The target is a TIGR03067 domain-containing protein from Planctomycetaceae.

Target sequence: MMQRPDTLTGLMLRIVLVLLTGATATAAEPAPEEDYQILEGKWVRSFHDASLGPLRVENEMKSNLSIINIYDRNQNVTYSHRVKYRLQRVDDIKLLIYYDLEVLKGPKKGLKQNTLQPCIYRLRGDQLVVAEGMVEGDNFPSLIIVWWKVNPADPEPGI

Starting minibinder: MSDDDKIPIKFVVKGEDGNLYSTTVKVDKPVSELTESELVKVVAQAIFSFVDDNPDVEPNEGLPSLVRKIKEYFKKRL

Predicted starting complex, target first:
């Protein structure tokens, strides 16, 4: 006899429900607070666009807010968005969850998306690896992003 | 548990340049004995190991096919 009453339509999902219940109920823990502090700062990556040449992407993370700026070779910002983030841990898997995205510059300026986007992340020294589109299926394109931390400048001259 | 006692799983991806790229993740038990949570951990390990083993590969477009194929591989074996 089942100890947890479900609808009859839920029987097919017992394995999934057990795993989701285990993931959300027993393994859903806050990530180490240290990771929030390590994430704070500026992160960069680049890629080569066939028609625009090298593009530089900056990700400034602070106070649970990520601001993305994409620079072309002339250092003009061609795209920008802000998105909120929080960290969680499910078992030993670290999640970076984006939410409340707003496009600040580019063709879709003013677009807002409230959908949660959970990503798997690894934070190791000055490298942040973010795996998008892998937790919630195909809501977003699956993609692996590697960020490198910009060494903070020495304290600004006090003068 | 020592690395010699672990079971290697090789993940191979064909990039957009037509070349094959690979990484290996070692696990403590046969794939057929992994829970869904353990399977997700193995996939995460493969992603991170792939980044470490193939630093010259652009990670944006080759790796989604790897993740999808890894999930299908495990589903067929579970």
């Amino acid at each position: 006899m089942m100890q947890r009453p479900d609808t009859l339509t839920g029987l097919m999902l017992r394995i999934v429900l057990v795993l989701l219940t285990g993931a959300t109920a027993t393994a859903a823990e806050p990530a180490p607070e240290e990771d929030y502090q390590i994430l704070e700062g500026k992160w960069v990556r680049s890629f080569h666009d066939a028609s625009l040449g090298p593009l530089r992407v900056e990700n400034e993370m602070k106070s649970n807010l990520s601001i993305i700026n994409i620079y072309d070779r002339n250092q003009n910002v061609t795209y920008s968005h802000r998105v909120k983030y929080r960290l969680q841990r499910v078992d030993d898997i670290k999640l970076l969850i984006y939410y409340d995205l707003e496009v600040l510059k580019g063709p879709k300026k003013g677009l807002k998306q409230n959908t949660l986007q959970p990503c798997i992340y690894r934070l190791r020294g000055d490298q942040l690896v973010v795996a998008e589109g892998m937790v919630e299926g195909d809501n977003f394109p699956s993609l692996i992003i590697v960020w490198w931390k910009v060494n903070p400048a020495d304290p600004e001259p006090g003068i | 548990m020592s690395d010699d006692d672990k079971i290697p799983i090789k993940f191979v991806v064909k990039g957009e340049d037509g070349n094959l790229y690979s990484t290996t993740v070692k696990v403590d038990k046969p794939v057929s004995e992994l829970t869904e949570s353990e399977l997700v951990k193995v996939v995460a390990q493969a992603i991170f190991s792939f980044v470490d083993d193939n630093p010259d590969v652009e990670p944006n477009e080759g790796l989604p096919s790897l993740v999808r194929k890894i999930k299908e591989y495990f589903k067929k074996r579970l």

All structures and outcomes here are computed predictions, judged at the binding interface, rather than measurements.

## Design 1: E36D

Problem. Binder Glu36, in helix 1, has no steady contact with the target. What does shortening it with E36D do?

Solution. The score is essentially unchanged, and the starting design remains the running best. Asp36 also lacks a steady partner, which may explain the indifference, although the pose shifts and helix 2 gains contacts with target Met134 and Val135.

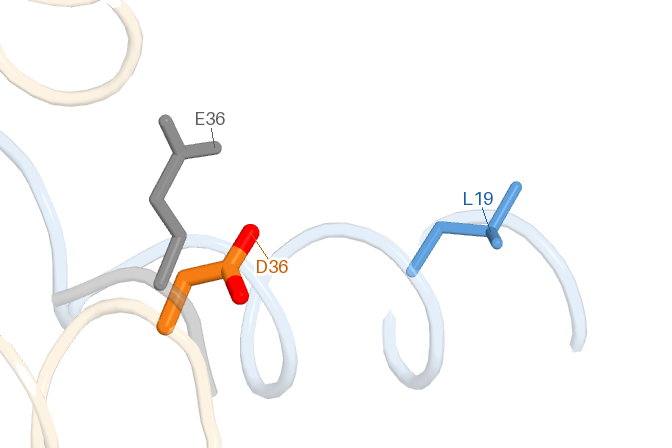
E36D and target Leu19, with the old side chain gray, the new one orange and the target blue. In every panel, a dashed line is a polar contact in that particular model; the text goes by what most predictions agree on, which may be fewer bonds.

## Design 2: D52S

Problem. In helix 1, binder Asp52 forms salt bridges with target Arg122 and Arg124. How does D52S fare?

Solution. The modelled interface deteriorates, so Asp52 stays. The binder can no longer be placed reliably, probably because neutral serine cannot replace a carboxylate between two positive charges.

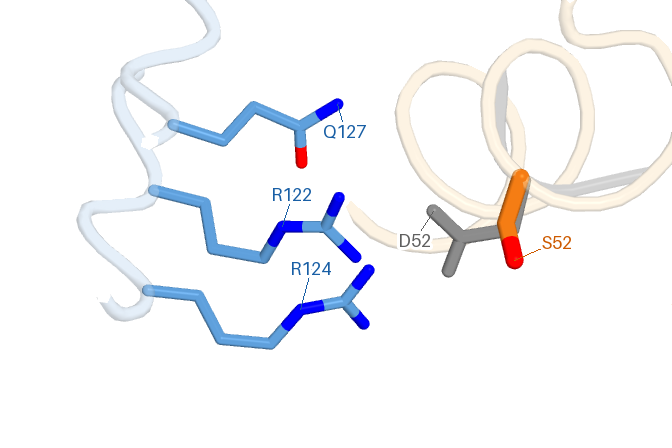
D52S with target Arg122, Arg124 and Gln127.

## Design 3: V67A

Problem. Binder Val67, in helix 2, rests against target Met134. What follows from trimming it with V67A?

Solution. The modelled interface improves, making this the running best. In a shifted pose, Ala67 lies against target Asn139 and Phe140. Binder Lys71 reaches target Val135, and binder Tyr73 meets target Val90 and hydrogen-bonds to Asp91, while binder Leu63 leaves target Ile144. The smaller side chain may let helix 2 settle closer to the target's loop.

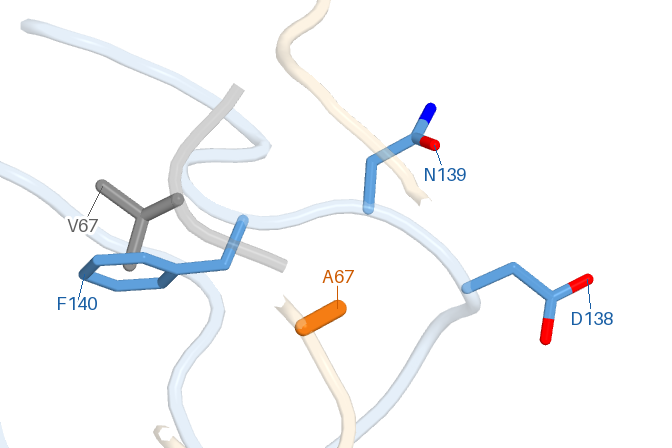
V67A with target Asp138, Asn139 and Phe140.

## Design 4: P64S

Problem. Binder Pro64, at the start of helix 2, grazes target Asp138 and Asn139. What is the effect of P64S?

Solution. The design is inferior by the score and is set aside. Ser64 only brushes target Ser142, and the binder shifts, gaining contacts at target Gly133 and Met134 but losing others at Val90, Ala131 and Val135. Proline's rigidity may help position the helix.

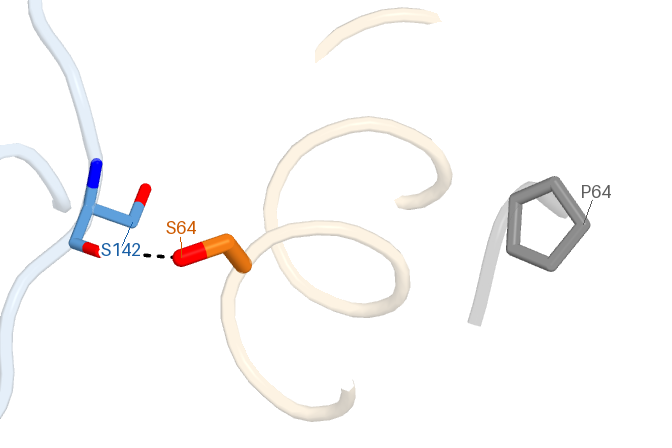
P64S with target Ser142.

## Design 5: L63Y

Problem. Binder Leu63, in the loop before helix 2, shares a backbone-to-backbone hydrogen bond with target Phe140. Does L63Y make a difference?

Solution. The calculation favors it, and L63Y joins V67A in the running best. Tyr63 makes the same backbone bond, so the contacts do not explain the gain.

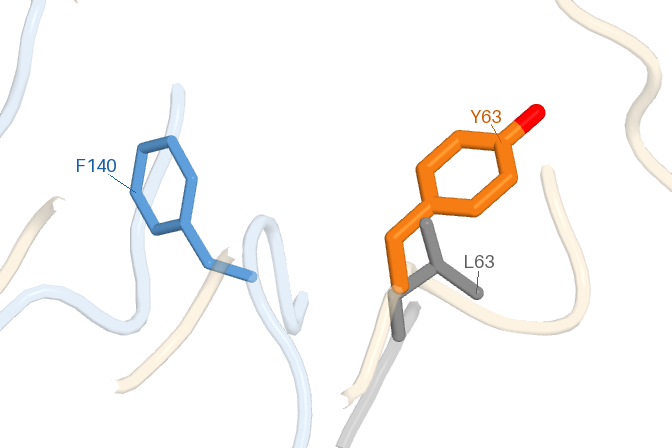
L63Y with target Phe140.

## Design 6: F74K

Problem. Binder Phe74, in helix 2, sits among target Val90, Ile93, Leu95, Ile120 and Met134. What happens with F74K?

Solution. The edit is predicted to weaken binding greatly and is dropped. No dependable pose emerges. Lysine would bring a charge into a nonpolar patch, where shedding its water is probably costly.

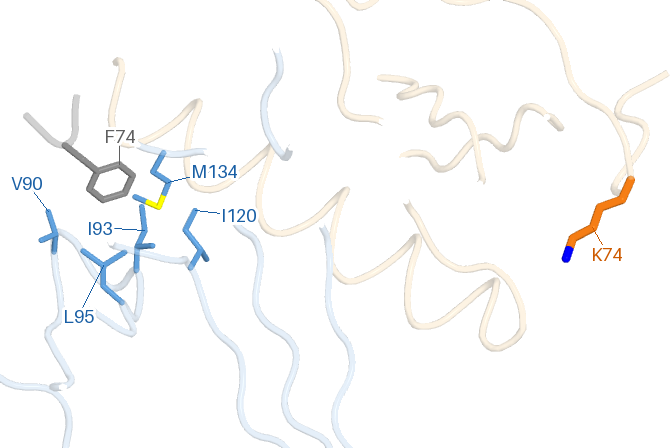
F74K with target Val90, Ile93, Leu95, Ile120 and Met134.

## Design 7: F74H

Problem. F74H puts a different aromatic ring where binder Phe74 meets that same patch. How does histidine compare?

Solution. It is far inferior by the score, and Phe74 stays. The binder's placement is uncertain. A ring alone seems insufficient, perhaps because histidine is smaller and more polar than phenylalanine.

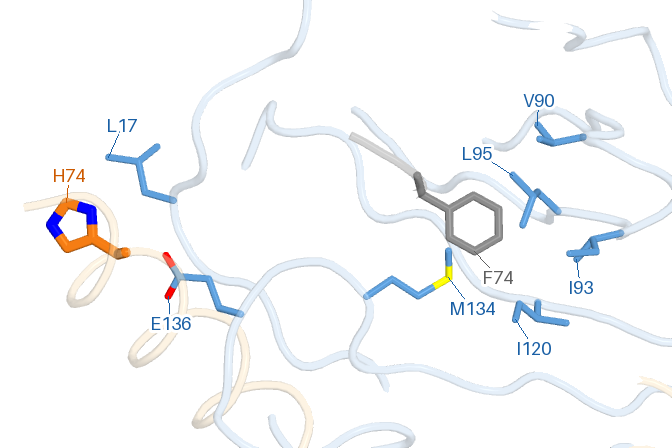
F74H with target residues including Val90, Ile93, Leu95, Ile120 and Met134.

## Design 8: D52I and K76N

Problem. Binder Asp52 pairs with target Arg122 and Arg124, while binder Lys76, in helix 2, skims target Thr24. What do D52I and K76N do together?

Solution. The calculation strongly disfavors the pair, and neither is kept. No reliable pose is found. Losing the salt bridges is the likely cause, in line with D52S, but K76N may contribute.

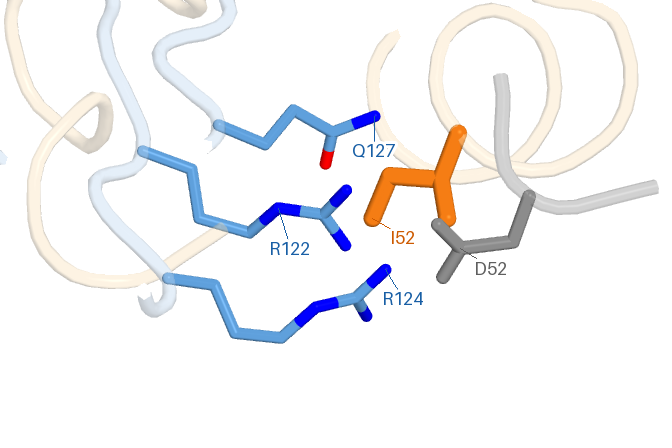
D52I with target Arg122, Arg124 and Gln127.

## Design 9: A67Q

Problem. Binder Ala67 lies against target Asn139 and Phe140. How does the longer, polar side chain of A67Q fare?

Solution. Binding is predicted to weaken, so Ala67 stays. Gln67 makes only glancing contact with target Gly133 and Met134. As the pose shifts, binder Ile47 leaves target Phe140 and Pro141, and binder Tyr63 loses its backbone bond. Alanine has outperformed both valine and glutamine, suggesting that space here is tight.

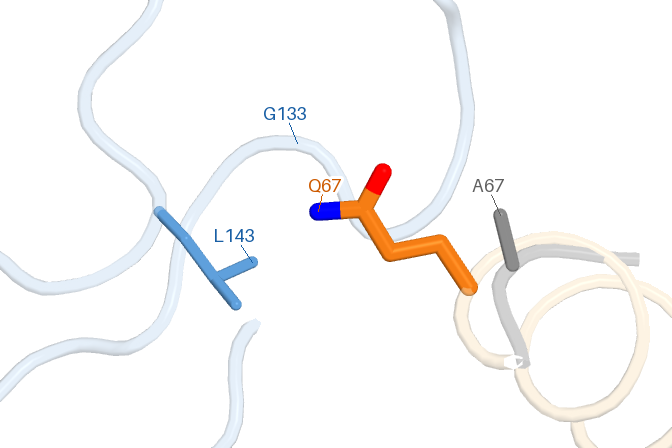
A67Q with target Gly133 and Leu143.

## Design 10: K75I and R77Y

Problem. In the binder's helix 2, Lys75 has no steady partner, while Arg77 touches target Val90 and forms a salt bridge with Asp91. What results from K75I with R77Y?

Solution. The modelled interface deteriorates sharply, and both edits are discarded. Ile75 just reaches target Asn139, and Tyr77 holds no lasting contact. The pose shifts, costing binder Tyr63 and Ala67 their contacts around target Phe140. The lost salt bridge is a plausible cause, though the two edits' effects cannot be separated.

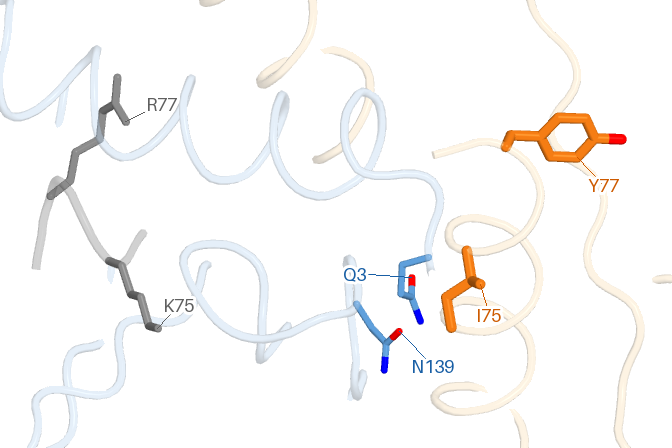
R77Y and K75I with target Gln3 and Asn139.

## Design 11: L78Y

Problem. Leu78, the binder's C-terminal residue, nestles against target Leu95 and Pro118. What does L78Y change?

Solution. This design is far inferior by the score, so Leu78 is retained. Tyr78 finds no steady partner. The binder shifts, and its Ile47 trades target Ala131, Phe140 and Pro141 for Met134. Tyrosine may be too bulky or polar for the leucine's niche.

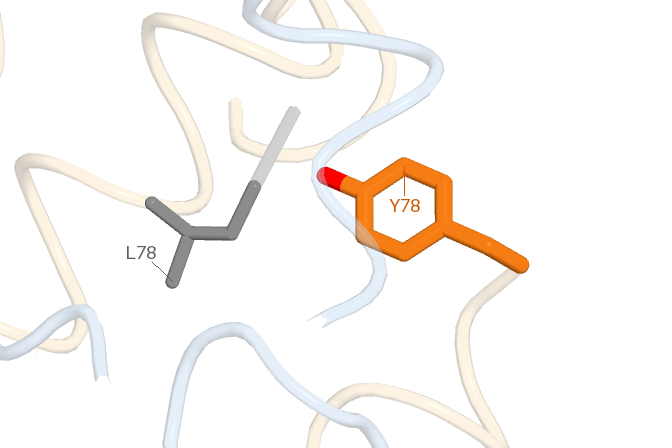
L78Y, with no target residue near enough to be drawn.

## Design 12: K41L and F74Y

Problem. Binder Lys41, in helix 1, leans on target Asp91 and Ile93, and binder Phe74 occupies the nonpolar patch. How do K41L and F74Y fare together?

Solution. They are predicted to weaken binding substantially, and the running best stands. The pose cannot be assigned with confidence. Burying tyrosine's hydroxyl may be costly, consistent with the other polar replacements of Phe74, but K41L could share the blame.

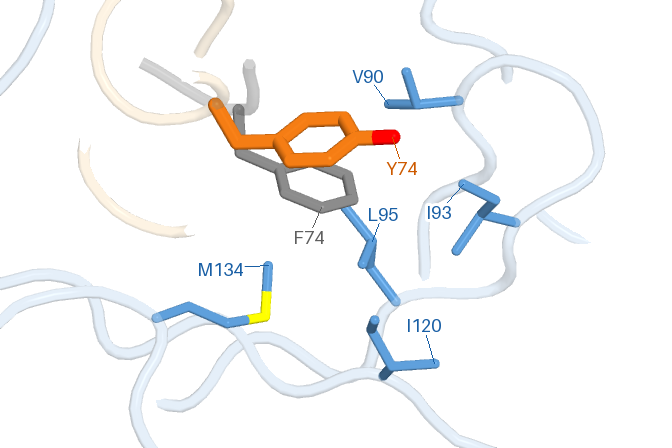
F74Y with target Val90, Ile93, Leu95, Ile120 and Met134.

## Design 13: Y63D and K71R

Problem. Binder Tyr63 bonds to the backbone of target Phe140. Binder Lys71, in helix 2, touches target Met134 and Val135 and hydrogen-bonds to the Gly137 backbone. What comes of Y63D with K71R?

Solution. The design is about level by the score, and neither edit is adopted. In a shifted pose, Arg71 hydrogen-bonds to the backbone of target Gly133, Glu136, Gly137 and Asn139, while Asp63 exchanges the Phe140 bond for contact with target Leu13. A gain at one site may offset a loss at the other.

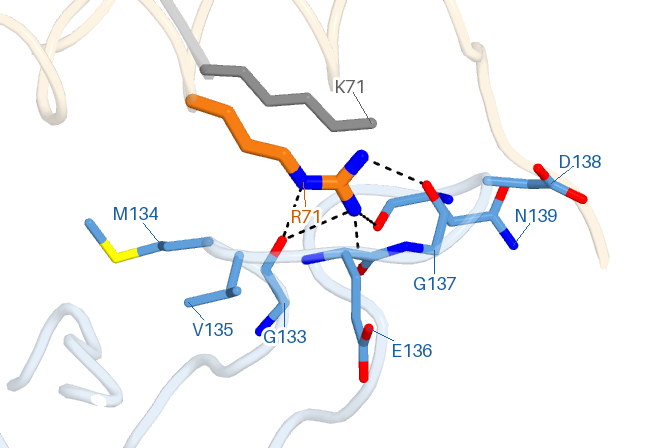
K71R with the target loop from Gly133 to Asn139.

## Design 14: F74N

Problem. F74N places an amide where binder Phe74 contacts target Val90, Ile93, Leu95, Ile120 and Met134. What is the outcome?

Solution. It is heavily disfavored by the calculation and is not kept. The prediction yields no trustworthy pose. Asparagine is probably too short and polar to cover this patch.

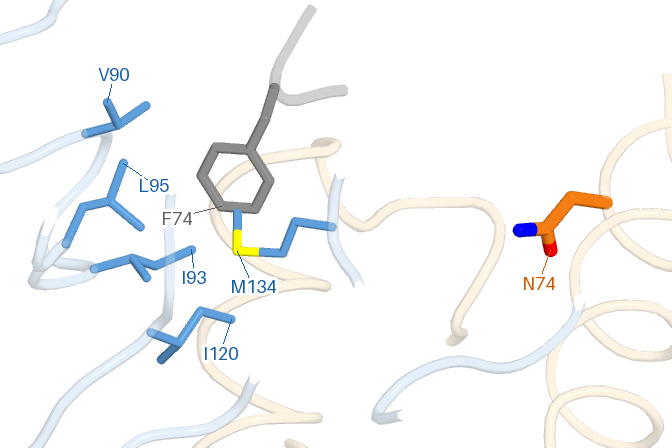
F74N with target Val90, Ile93, Leu95, Ile120 and Met134.

## Design 15: K41Y and K71R

Problem. Binder Lys41 touches target Asp91 and Ile93, and binder Lys71 engages target Met134, Val135 and Gly137. What happens when K41Y accompanies K71R?

Solution. The pair is predicted to strengthen binding, and both enter the running best. Tyr41 rests on target Asp92, and binder Ser37 gains contact with target Asp91. Arg71 lies along target Met134 through Gly137, hydrogen-bonding to the backbone of Gly133, Glu136 and Gly137. Arginine's ability to reach several carbonyls at once probably suits this loop, but neither edit is tested alone, so the credit belongs to the pair.

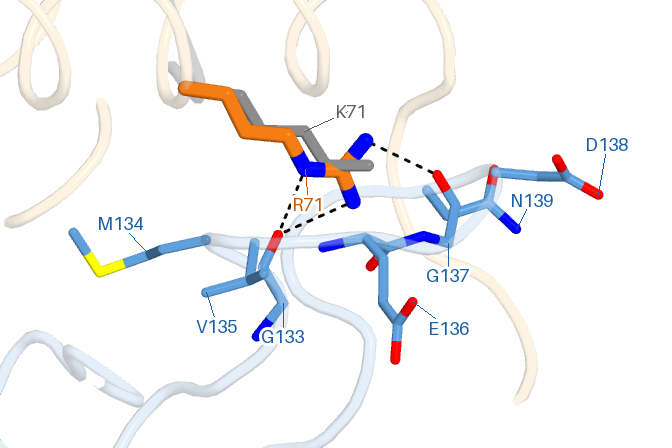
K71R beside target residues Gly133 through Asn139.

## Design 16: Y63L

Problem. Binder Tyr63 still shares its backbone bond with target Phe140. What does restoring leucine with Y63L do?

Solution. The modelled interface deteriorates severely, so Tyr63 stays. The binder adopts a different pose, with Leu63 against target Ile144 and the backbone bond gone. Leucine makes that bond in Design 3, so tyrosine may help by steadying the pose, though the contacts do not show how.

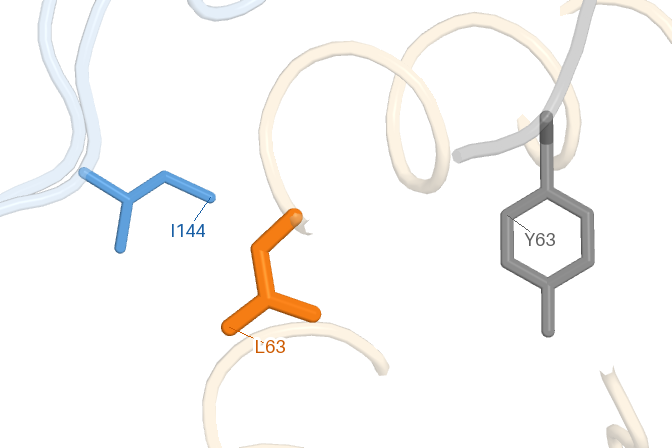
Y63L with target Ile144.

## What this target wants

The best overall is Design 15, which carries K41Y, L63Y, V67A and K71R. It is far superior to the start by the score, and its interface is predicted with confidence.

Final sequence: MSDDDKIPIKFVVKGEDGNLYSTTVKVDKPVSELTESELVYVVAQAIFSFVDDNPDVEPNEGYPSLARKIREYFKKRL

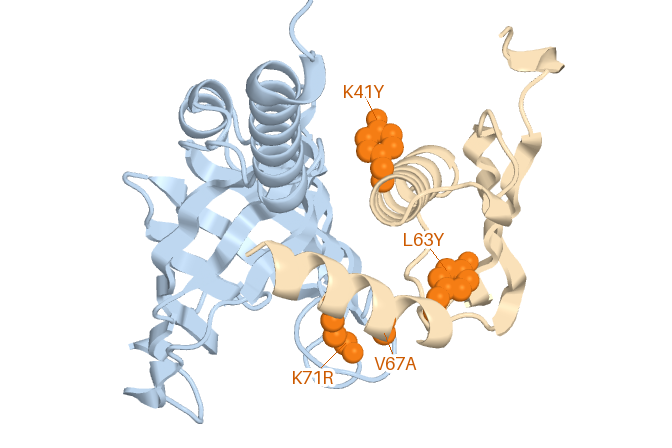
The whole final complex, with the target pale blue, the binder pale orange and the side chains that differ from the start as orange spheres.

The predictions favor a binder that covers the target's nonpolar strand surface with two helices. Binder Phe74 sits among target Val90, Ile93, Leu95, Ile120 and Met134, with binder Leu78 alongside on target Leu95 and Pro118. Binder Ile47, Phe48 and Val51 extend the cover across target Ile120, Val129, Ala131, Ile144 and Val146, though no edit tests them.

Around this core, the calculation favors complementary charges: binder Asp52 facing target Arg122 and Arg124, and probably binder Arg77 facing target Asp91. Along the target loop from Gly133 to Pro141, it prefers a binder with tyrosine at 63, proline at 64 and a small alanine at 67. Arginine at 71, bonding to that loop's backbone, is favored in combination with tyrosine at 41.

In the binder, the predictions argue against polar or charged residues at 74, losing the negative charge at 52, larger side chains at 67, leucine at 63, serine at 64 and tyrosine at 78.